# Substitutions in a nanobody modelled against an ankyrin repeat protein

The target is an ankyrin repeat domain-containing protein from Crocinitomicaceae.

Target sequence: MFGKKKKKKQIEGKVKLQPLDFPAKVLSVWSEAISGDEKCLQVLLKSEYRALGLFVYALYLKEDARTWLLENGYAHLMAMINGVEGNKNAIAWLDVHGFHILKNMALSADGEAAGFQWLVDNNHKDMALISKKIEHLKDEIELNNNDVHRISRD

Starting nanobody, numbered sequentially: QVQLVESGGGLVQPGGSLRLSCAASGSGGRIYDRGWYRQAPGKQRELVAHITSNGITNYADSVKGRFTISRDNAKNTVYLQMNSLKPEDTAVYYCNEDPPDSDGYVPINFDGFGSWGQGTQVTVSS

Predicted starting complex, target first:
Amino acid sequence: MFGKKKKKKQIEGKVKLQPLDFPAKVLSVWSEAISGDEKCLQVLLKSEYRALGLFVYALYLKEDARTWLLENGYAHLMAMINGVEGNKNAIAWLDVHGFHILKNMALSADGEAAGFQWLVDNNHKDMALISKKIEHLKDEIELNNNDVHRISRD
Amino acid sequence: QVQLVESGGGLVQPGGSLRLSCAASGSGGRIYDRGWYRQAPGKQRELVAHITSNGITNYADSVKGRFTISRDNAKNTVYLQMNSLKPEDTAVYYCNEDPPDSDGYVPINFDGFGSWGQGTQVTVSS
Repeated sequence: MFGKKKKKKQIEGKVKLQPLDFPAKVLSVWSEAISGDEKCLQVLLKSEYRALGLFVYALYLKEDARTWLLENGYAHLMAMINGVEGNKNAIAWLDVHGFHILKNMALSADGEAAGFQWLVDNNHKDMALISKKIEHLKDEIELNNNDVHRISRD
Repeated sequence: QVQLVESGGGLVQPGGSLRLSCAASGSGGRIYDRGWYRQAPGKQRELVAHITSNGITNYADSVKGRFTISRDNAKNTVYLQMNSLKPEDTAVYYCNEDPPDSDGYVPINFDGFGSWGQGTQVTVSS
């Protein structure tokens, strides 16, 4: 009998996209972690919601966090991060695959008011507010990276 | 590393035709869904046509009946045949390797977010 076990998250150099159905309490902790609350960040990192904590590190350009997200089924979160950073291909990918909340959060965090307005109009006010926290964090990171002498990246 | 090369764009008169090509290399032999997107000045990039790994197609309403997406898996190449071109089709056209697959899998080295090429310009004008 070919009893097929449920597939592992990763097989043969590819990984299954993970669902993004986080409880409201977890999203509140994520919001505080994005605002710089280290205790909230550590709570996420030590939980089954580790991807949301690593999202914060990935915004800080930590390559091991970015690699982990891709390898563990969070390409959609990485697409959102790329969209926050202005990558139009990532925005298109989110749109094509129906990740409209992530798309509009990325647009909002990249300073496009239409993204914020879409979230509000579609009853996602919590995500709209989180997107502005992401925008603030991204802007601070970009200011540091655009200092008088640009920091090289390996 | 996957590399995608678009070609076949140009200047045509309204009512004319063009055939775009998108060759992929470095995919490790995997066959993914592919998409053609376009971006006109001052607009967001939009999906034009999509083809699954097993050949099922989908089109934006604005191009349905005029554009045809197809693929040659042996050459790992996707085509967009554009007929009855209109000035509003003027845009830069981009292709991509478009995971996830039908089972929801994405390559762990997927980098379609960062290194799309320059695309190919299509201009429909007198």

Every structure and every verdict on binding here comes from computation, not experiment.

## 1. Asp98Ala and Pro100Leu

In the nanobody's CDR3, Asp98 hydrogen-bonds to target His97, while Pro100 rests against target Leu17 and His97. The double substitution is predicted to be advantageous and becomes the parent. Ala98 meets His97 through nonpolar contact and a backbone hydrogen bond, and Leu100 keeps both of proline's partners. A more hydrophobic surface may help, though neither substitution can be credited alone.

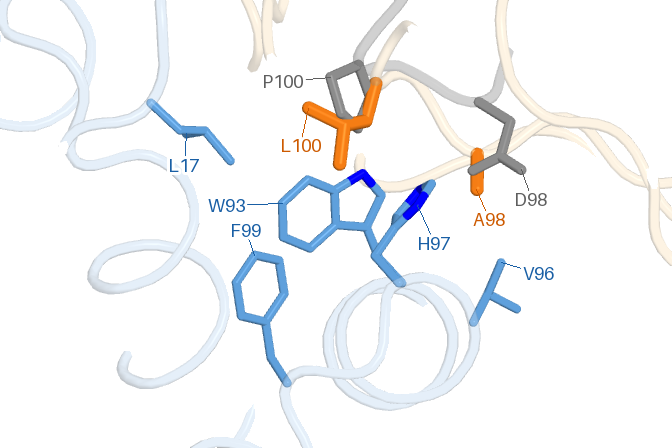
Asp98Ala and Pro100Leu near target Leu17, Trp93 and His97, with old side chains gray, new ones orange and target residues blue. The close-ups each come from a single predicted structure, whose polar contacts are dashed; the discussion ignores those that don't recur across predictions.

## 2. Leu100Gln and Tyr105Asp

Leu100 touches target Leu17 and His97, and Tyr105, also in CDR3, lies along the target's Lys14–Lys16 strand. This mutant scores far below the parent, and its placement is uncertain. Making both residues polar probably sacrifices packing, but their effects cannot be separated.

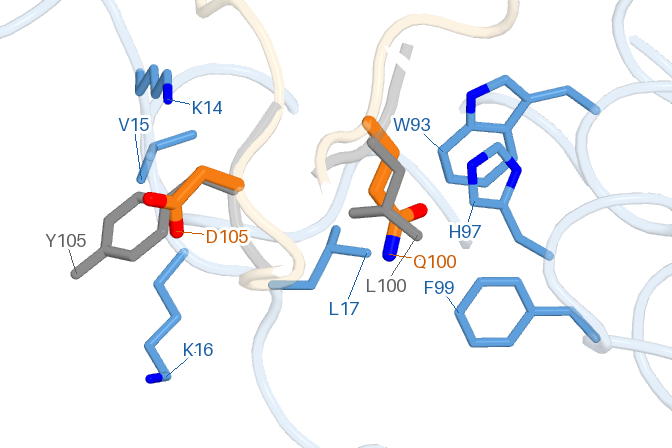
Leu100Gln and Tyr105Asp beside target Lys14–Leu17 and His97.

## 3. Leu100Ile

Here the leucine against target Leu17 and His97 gives way to its isomer. The mutant ranks worse. Ile100 contacts target Trp93 and His97 but misses Leu17, and the backbone hydrogen bonds from nanobody Ala98 and Pro99 disappear. Branching at the β-carbon may distort this stretch of loop.

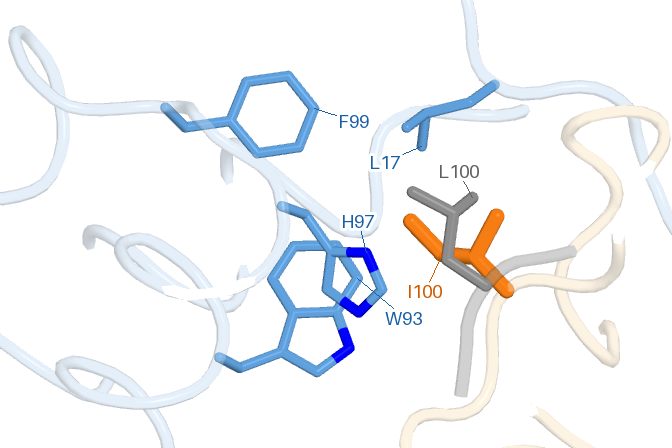
Leu100Ile with target Leu17, Trp93 and His97.

## 4. Leu100Phe

An aromatic ring takes leucine's place beside target Leu17 and His97. The substitution is computed to be unfavorable. Phe100 retains both partners and adds target Trp93, yet nanobody Ala98 loses its backbone bond to His97, suggesting that the ring's bulk shifts the loop.

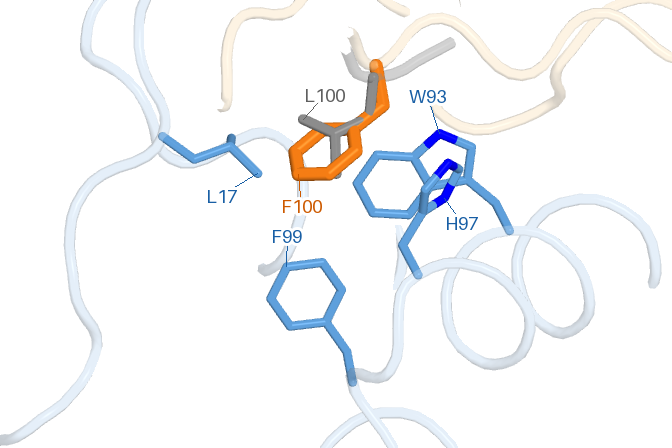
Leu100Phe with target Leu17, Trp93 and His97.

## 5. Leu100Val

Valine shortens the side chain that spans target Leu17 and His97. It is inferior by the score, and no reliable binding geometry emerges. Being β-branched and smaller, it plausibly lacks leucine's fit and reach.

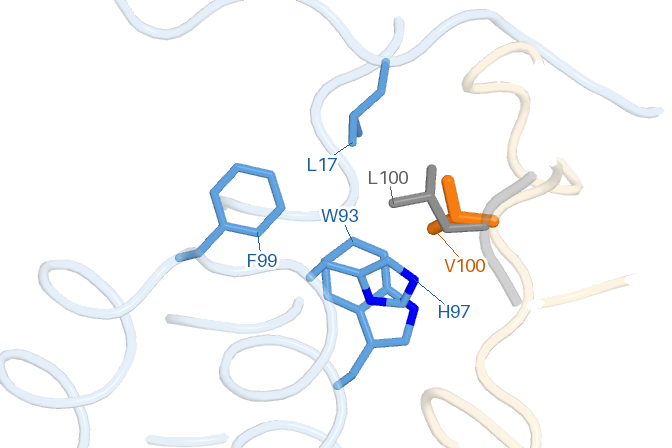
Leu100Val with target Leu17, Trp93 and His97.

## 6. Val106Gly

CDR3 Val106 pairs its backbone with target Val15 and leans its side chain on Leu17. The glycine mutant scores below the parent and cannot be placed with confidence. Glycine could make the same backbone bond, so lost packing or added flexibility is the likelier cause.

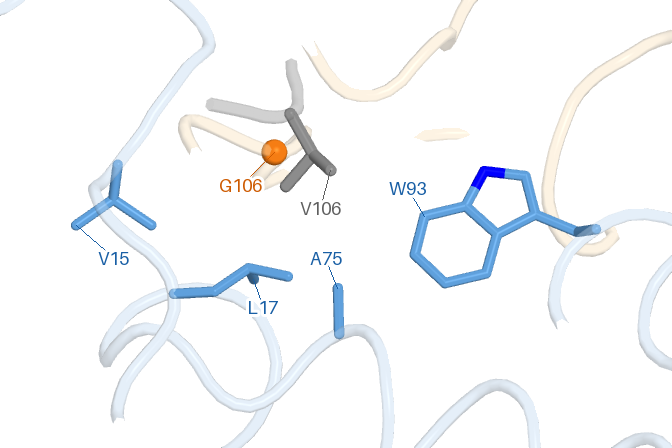
Val106Gly near target Val15 and Leu17.

## 7. Tyr105His

Tyr105 covers target Lys14, Val15 and Lys16. Histidine is predicted to be tolerated, ranking about level with the parent, which is retained. It touches the same residues, so a smaller flat ring seems sufficient along this strand.

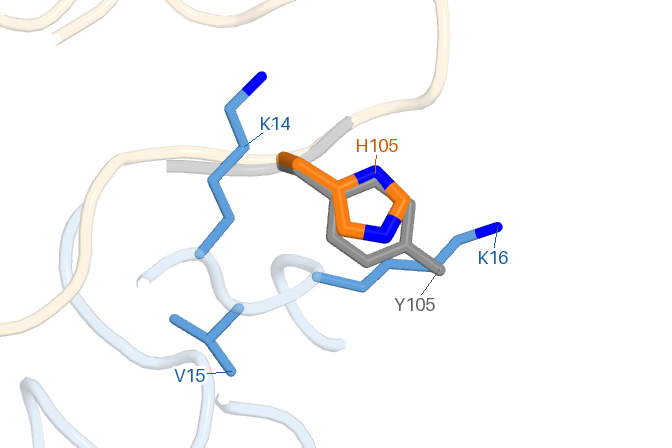
Tyr105His against target Lys14, Val15 and Lys16.

## 8. Ile108Met

CDR3 Ile108 makes a backbone hydrogen bond with target Gly13 and contacts Gly13 and Glu71. Methionine is superior by the score and is carried forward. It preserves these interactions and also reaches target Gln10, perhaps because a longer, unbranched chain fits more easily between the target's loop and helix.

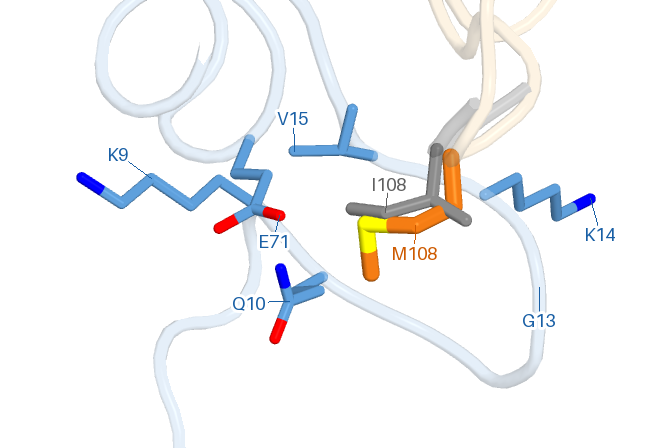
Ile108Met among target Gln10, Gly13 and Glu71.

## 9. Pro107Ser

Pro107, in CDR3, only grazes target Gly13 and Lys14. The serine mutant ranks worse. Its own contact is equally faint, but nanobody Asp33 leaves target His97 for a salt bridge with Lys14, and nanobody His50 leaves target Val96. Proline may serve mainly to hold the loop's shape.

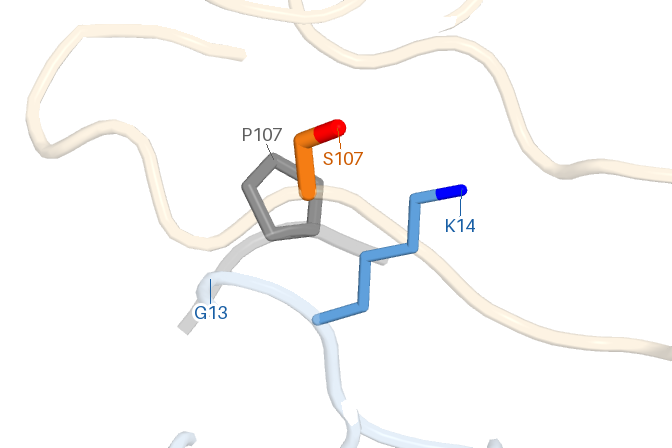
Pro107Ser beside target Gly13 and Lys14.

## 10. Leu100Thr

Threonine replaces the leucine lying against target Leu17 and His97. This is predicted to be severely damaging, and the modelled complex is unreliable. Threonine shares valine's short, branched shape and adds a hydroxyl, which probably suits this hydrophobic patch poorly.

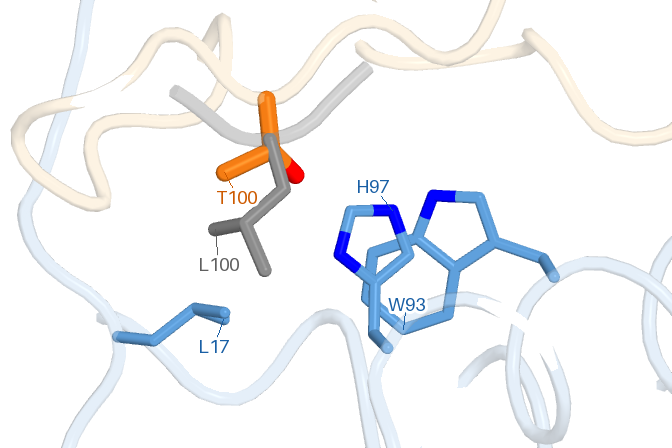
Leu100Thr with target Leu17, Trp93 and His97.

## 11. Asp33Arg

In the parent, CDR1 Asp33 sits against target His97 and hydrogen-bonds to it. Arginine scores far below the parent. It still touches His97 but bonds instead to the backbone of target Val96. A short carboxylate likely complements the histidine better than a long, positive side chain does.

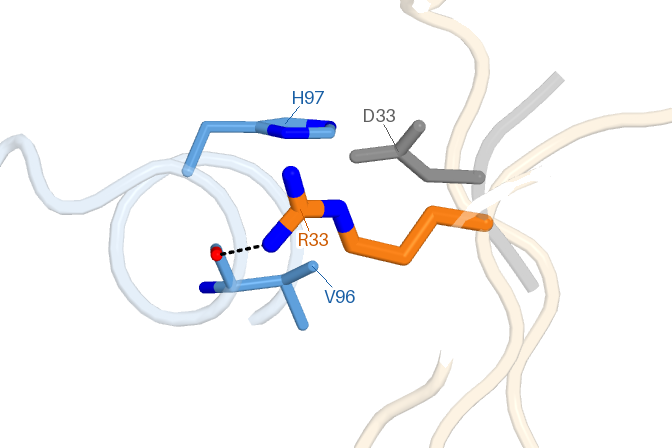
Asp33Arg next to target Val96 and His97.

## 12. Asp103Glu and Pro107Ser

Both CDR3 residues are peripheral, Asp103 brushing target Lys16 and Pro107 brushing Gly13 and Lys14. The pair is computed to be unfavorable. Their contacts remain marginal, while the nanobody again loses Asp33's hold on target His97 and His50's on Val96. Pro107Ser alone does the same, so it may account for the decline.

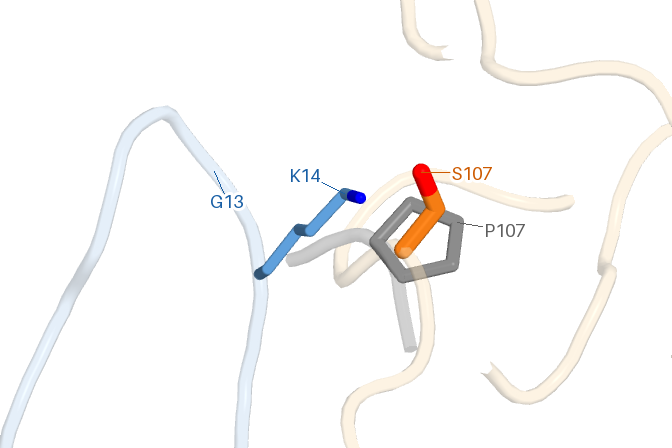
The Pro107Ser substitution of this mutant, beside target Gly13 and Lys14.

## 13. His50Ile

His50, in CDR2, rests on target Val96. Isoleucine ranks worse. It makes no consistent contact with the target, although nanobody Tyr37 now meets Val96. Hydrophobicity evidently is not enough, and the histidine ring may simply reach farther.

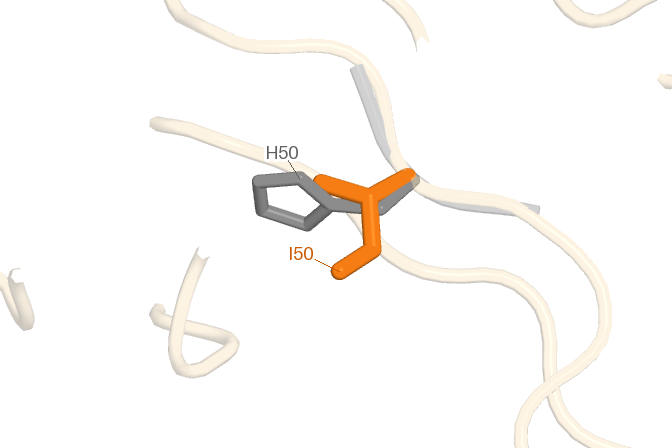
His50Ile, with the old nanobody superimposed on the new pose and no target residue close enough to draw.

## 14. Phe110Tyr

CDR3 Phe110 contacts target Ala75 and Trp93. Adding a hydroxyl is inferior by the score. Tyr110 gives up that packing and merely skims target Leu70, possibly because the larger, more polar ring is hard to accommodate.

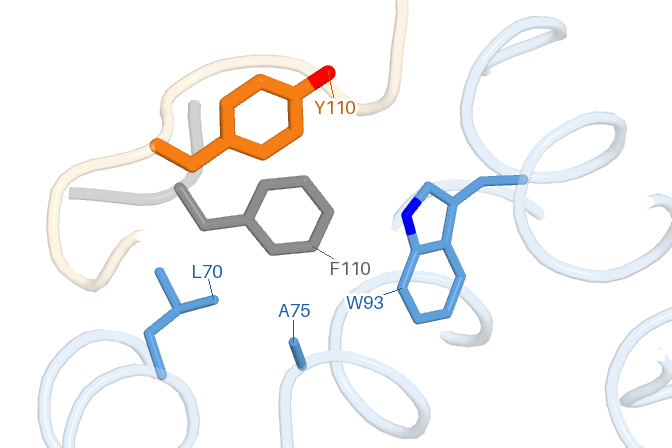
Phe110Tyr near target Leu70, Ala75 and Trp93.

## 15. Phe110Leu

The same ring against target Ala75 and Trp93 now becomes aliphatic. This mutant scores above the parent and replaces it. Leu110 only lightly contacts target Leu70 and Ala75, while nanobody Met108 gains target Lys14. Tyrosine produces that gain too, so contacts do not explain the result, though reduced crowding might.

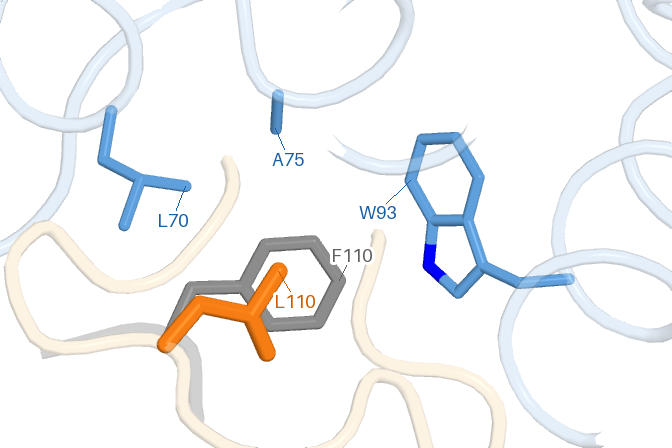
Phe110Leu near target Leu70, Ala75 and Trp93.

## 16. Leu100Ile

Isoleucine returns in a parent that now carries Met108 and Leu110, with Leu100 still against target Leu17 and His97. The mutant ranks far worse. Ile100 again trades Leu17 for target Trp93, and the Asp33–His97 hydrogen bond and His50–Val96 contact between nanobody and target are lost. This reinforces the inference that shape matters here as well as hydrophobicity.

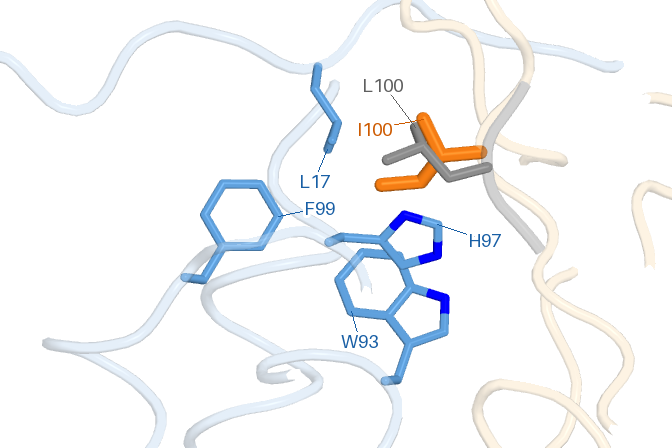
Leu100Ile in the updated parent, with target Leu17, Trp93 and His97.

## 17. Phe113Met

CDR3 Phe113 nestles among target Met78, Ala79, Asn82, Ala90 and Trp93. Methionine is predicted to be strongly damaging. It loses Met78 and Asn82, suggesting that a slender, flexible chain cannot fill this helical pocket as a broad ring does.

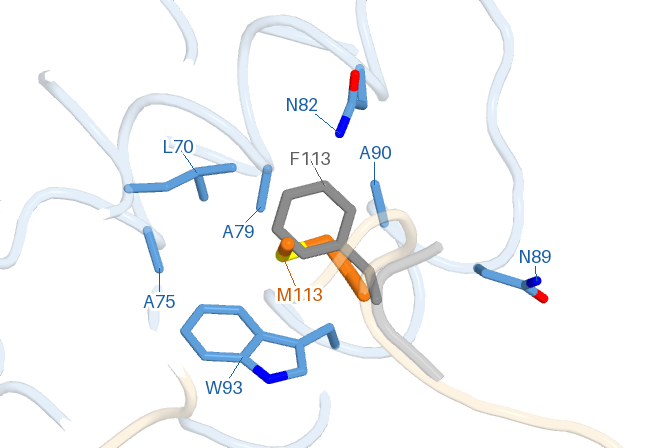
Phe113Met among target Ala79, Asn82, Ala90 and Trp93.

## The final design

The best design is mutant 15, carrying Asp98Ala, Pro100Leu, Ile108Met and Phe110Leu. It scores far above the starting nanobody, and its predicted interface is moderately confident.

Final sequence: QVQLVESGGGLVQPGGSLRLSCAASGSGGRIYDRGWYRQAPGKQRELVAHITSNGITNYADSVKGRFTISRDNAKNTVYLQMNSLKPEDTAVYYCNEAPLDSDGYVPMNLDGFGSWGQGTQVTVSS

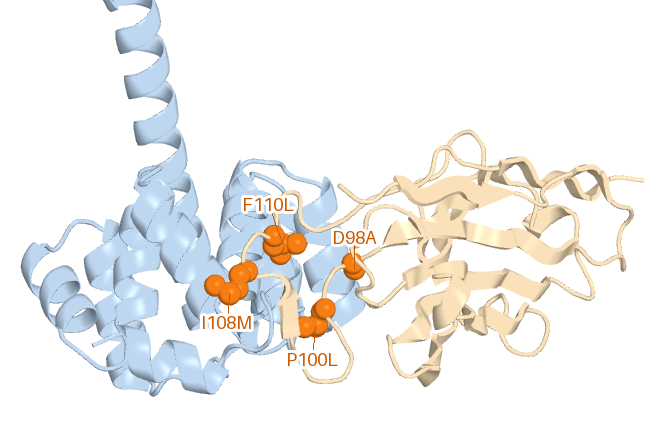
The final complex, with the target pale blue, the nanobody pale orange and the substituted side chains as orange spheres.

## What the predictions favor

On the target's helices, the predictions favor phenylalanine at nanobody position 113, in the pocket beside Trp93, and leucine at 100, bridging Leu17 and His97. Nanobody Asp33 and Ala98 also engage His97, while Leu47 and His50 cover Val96. At 110, leucine is preferred to either aromatic residue tested.

Along the target's Gly13–Leu17 segment, the modelled interface relies on backbone hydrogen bonds from nanobody Gly104, Val106 and Met108, with a salt bridge from Asp101 to target Lys14. The favored side chains are tyrosine or histidine at 105, valine at 106, proline at 107 and methionine at 108.

The predictions argue against β-branched, polar or bulky aromatic residues at nanobody position 100, arginine at 33, isoleucine at 50, methionine at 113, and the potentially loop-loosening glycine at 106 or serine at 107.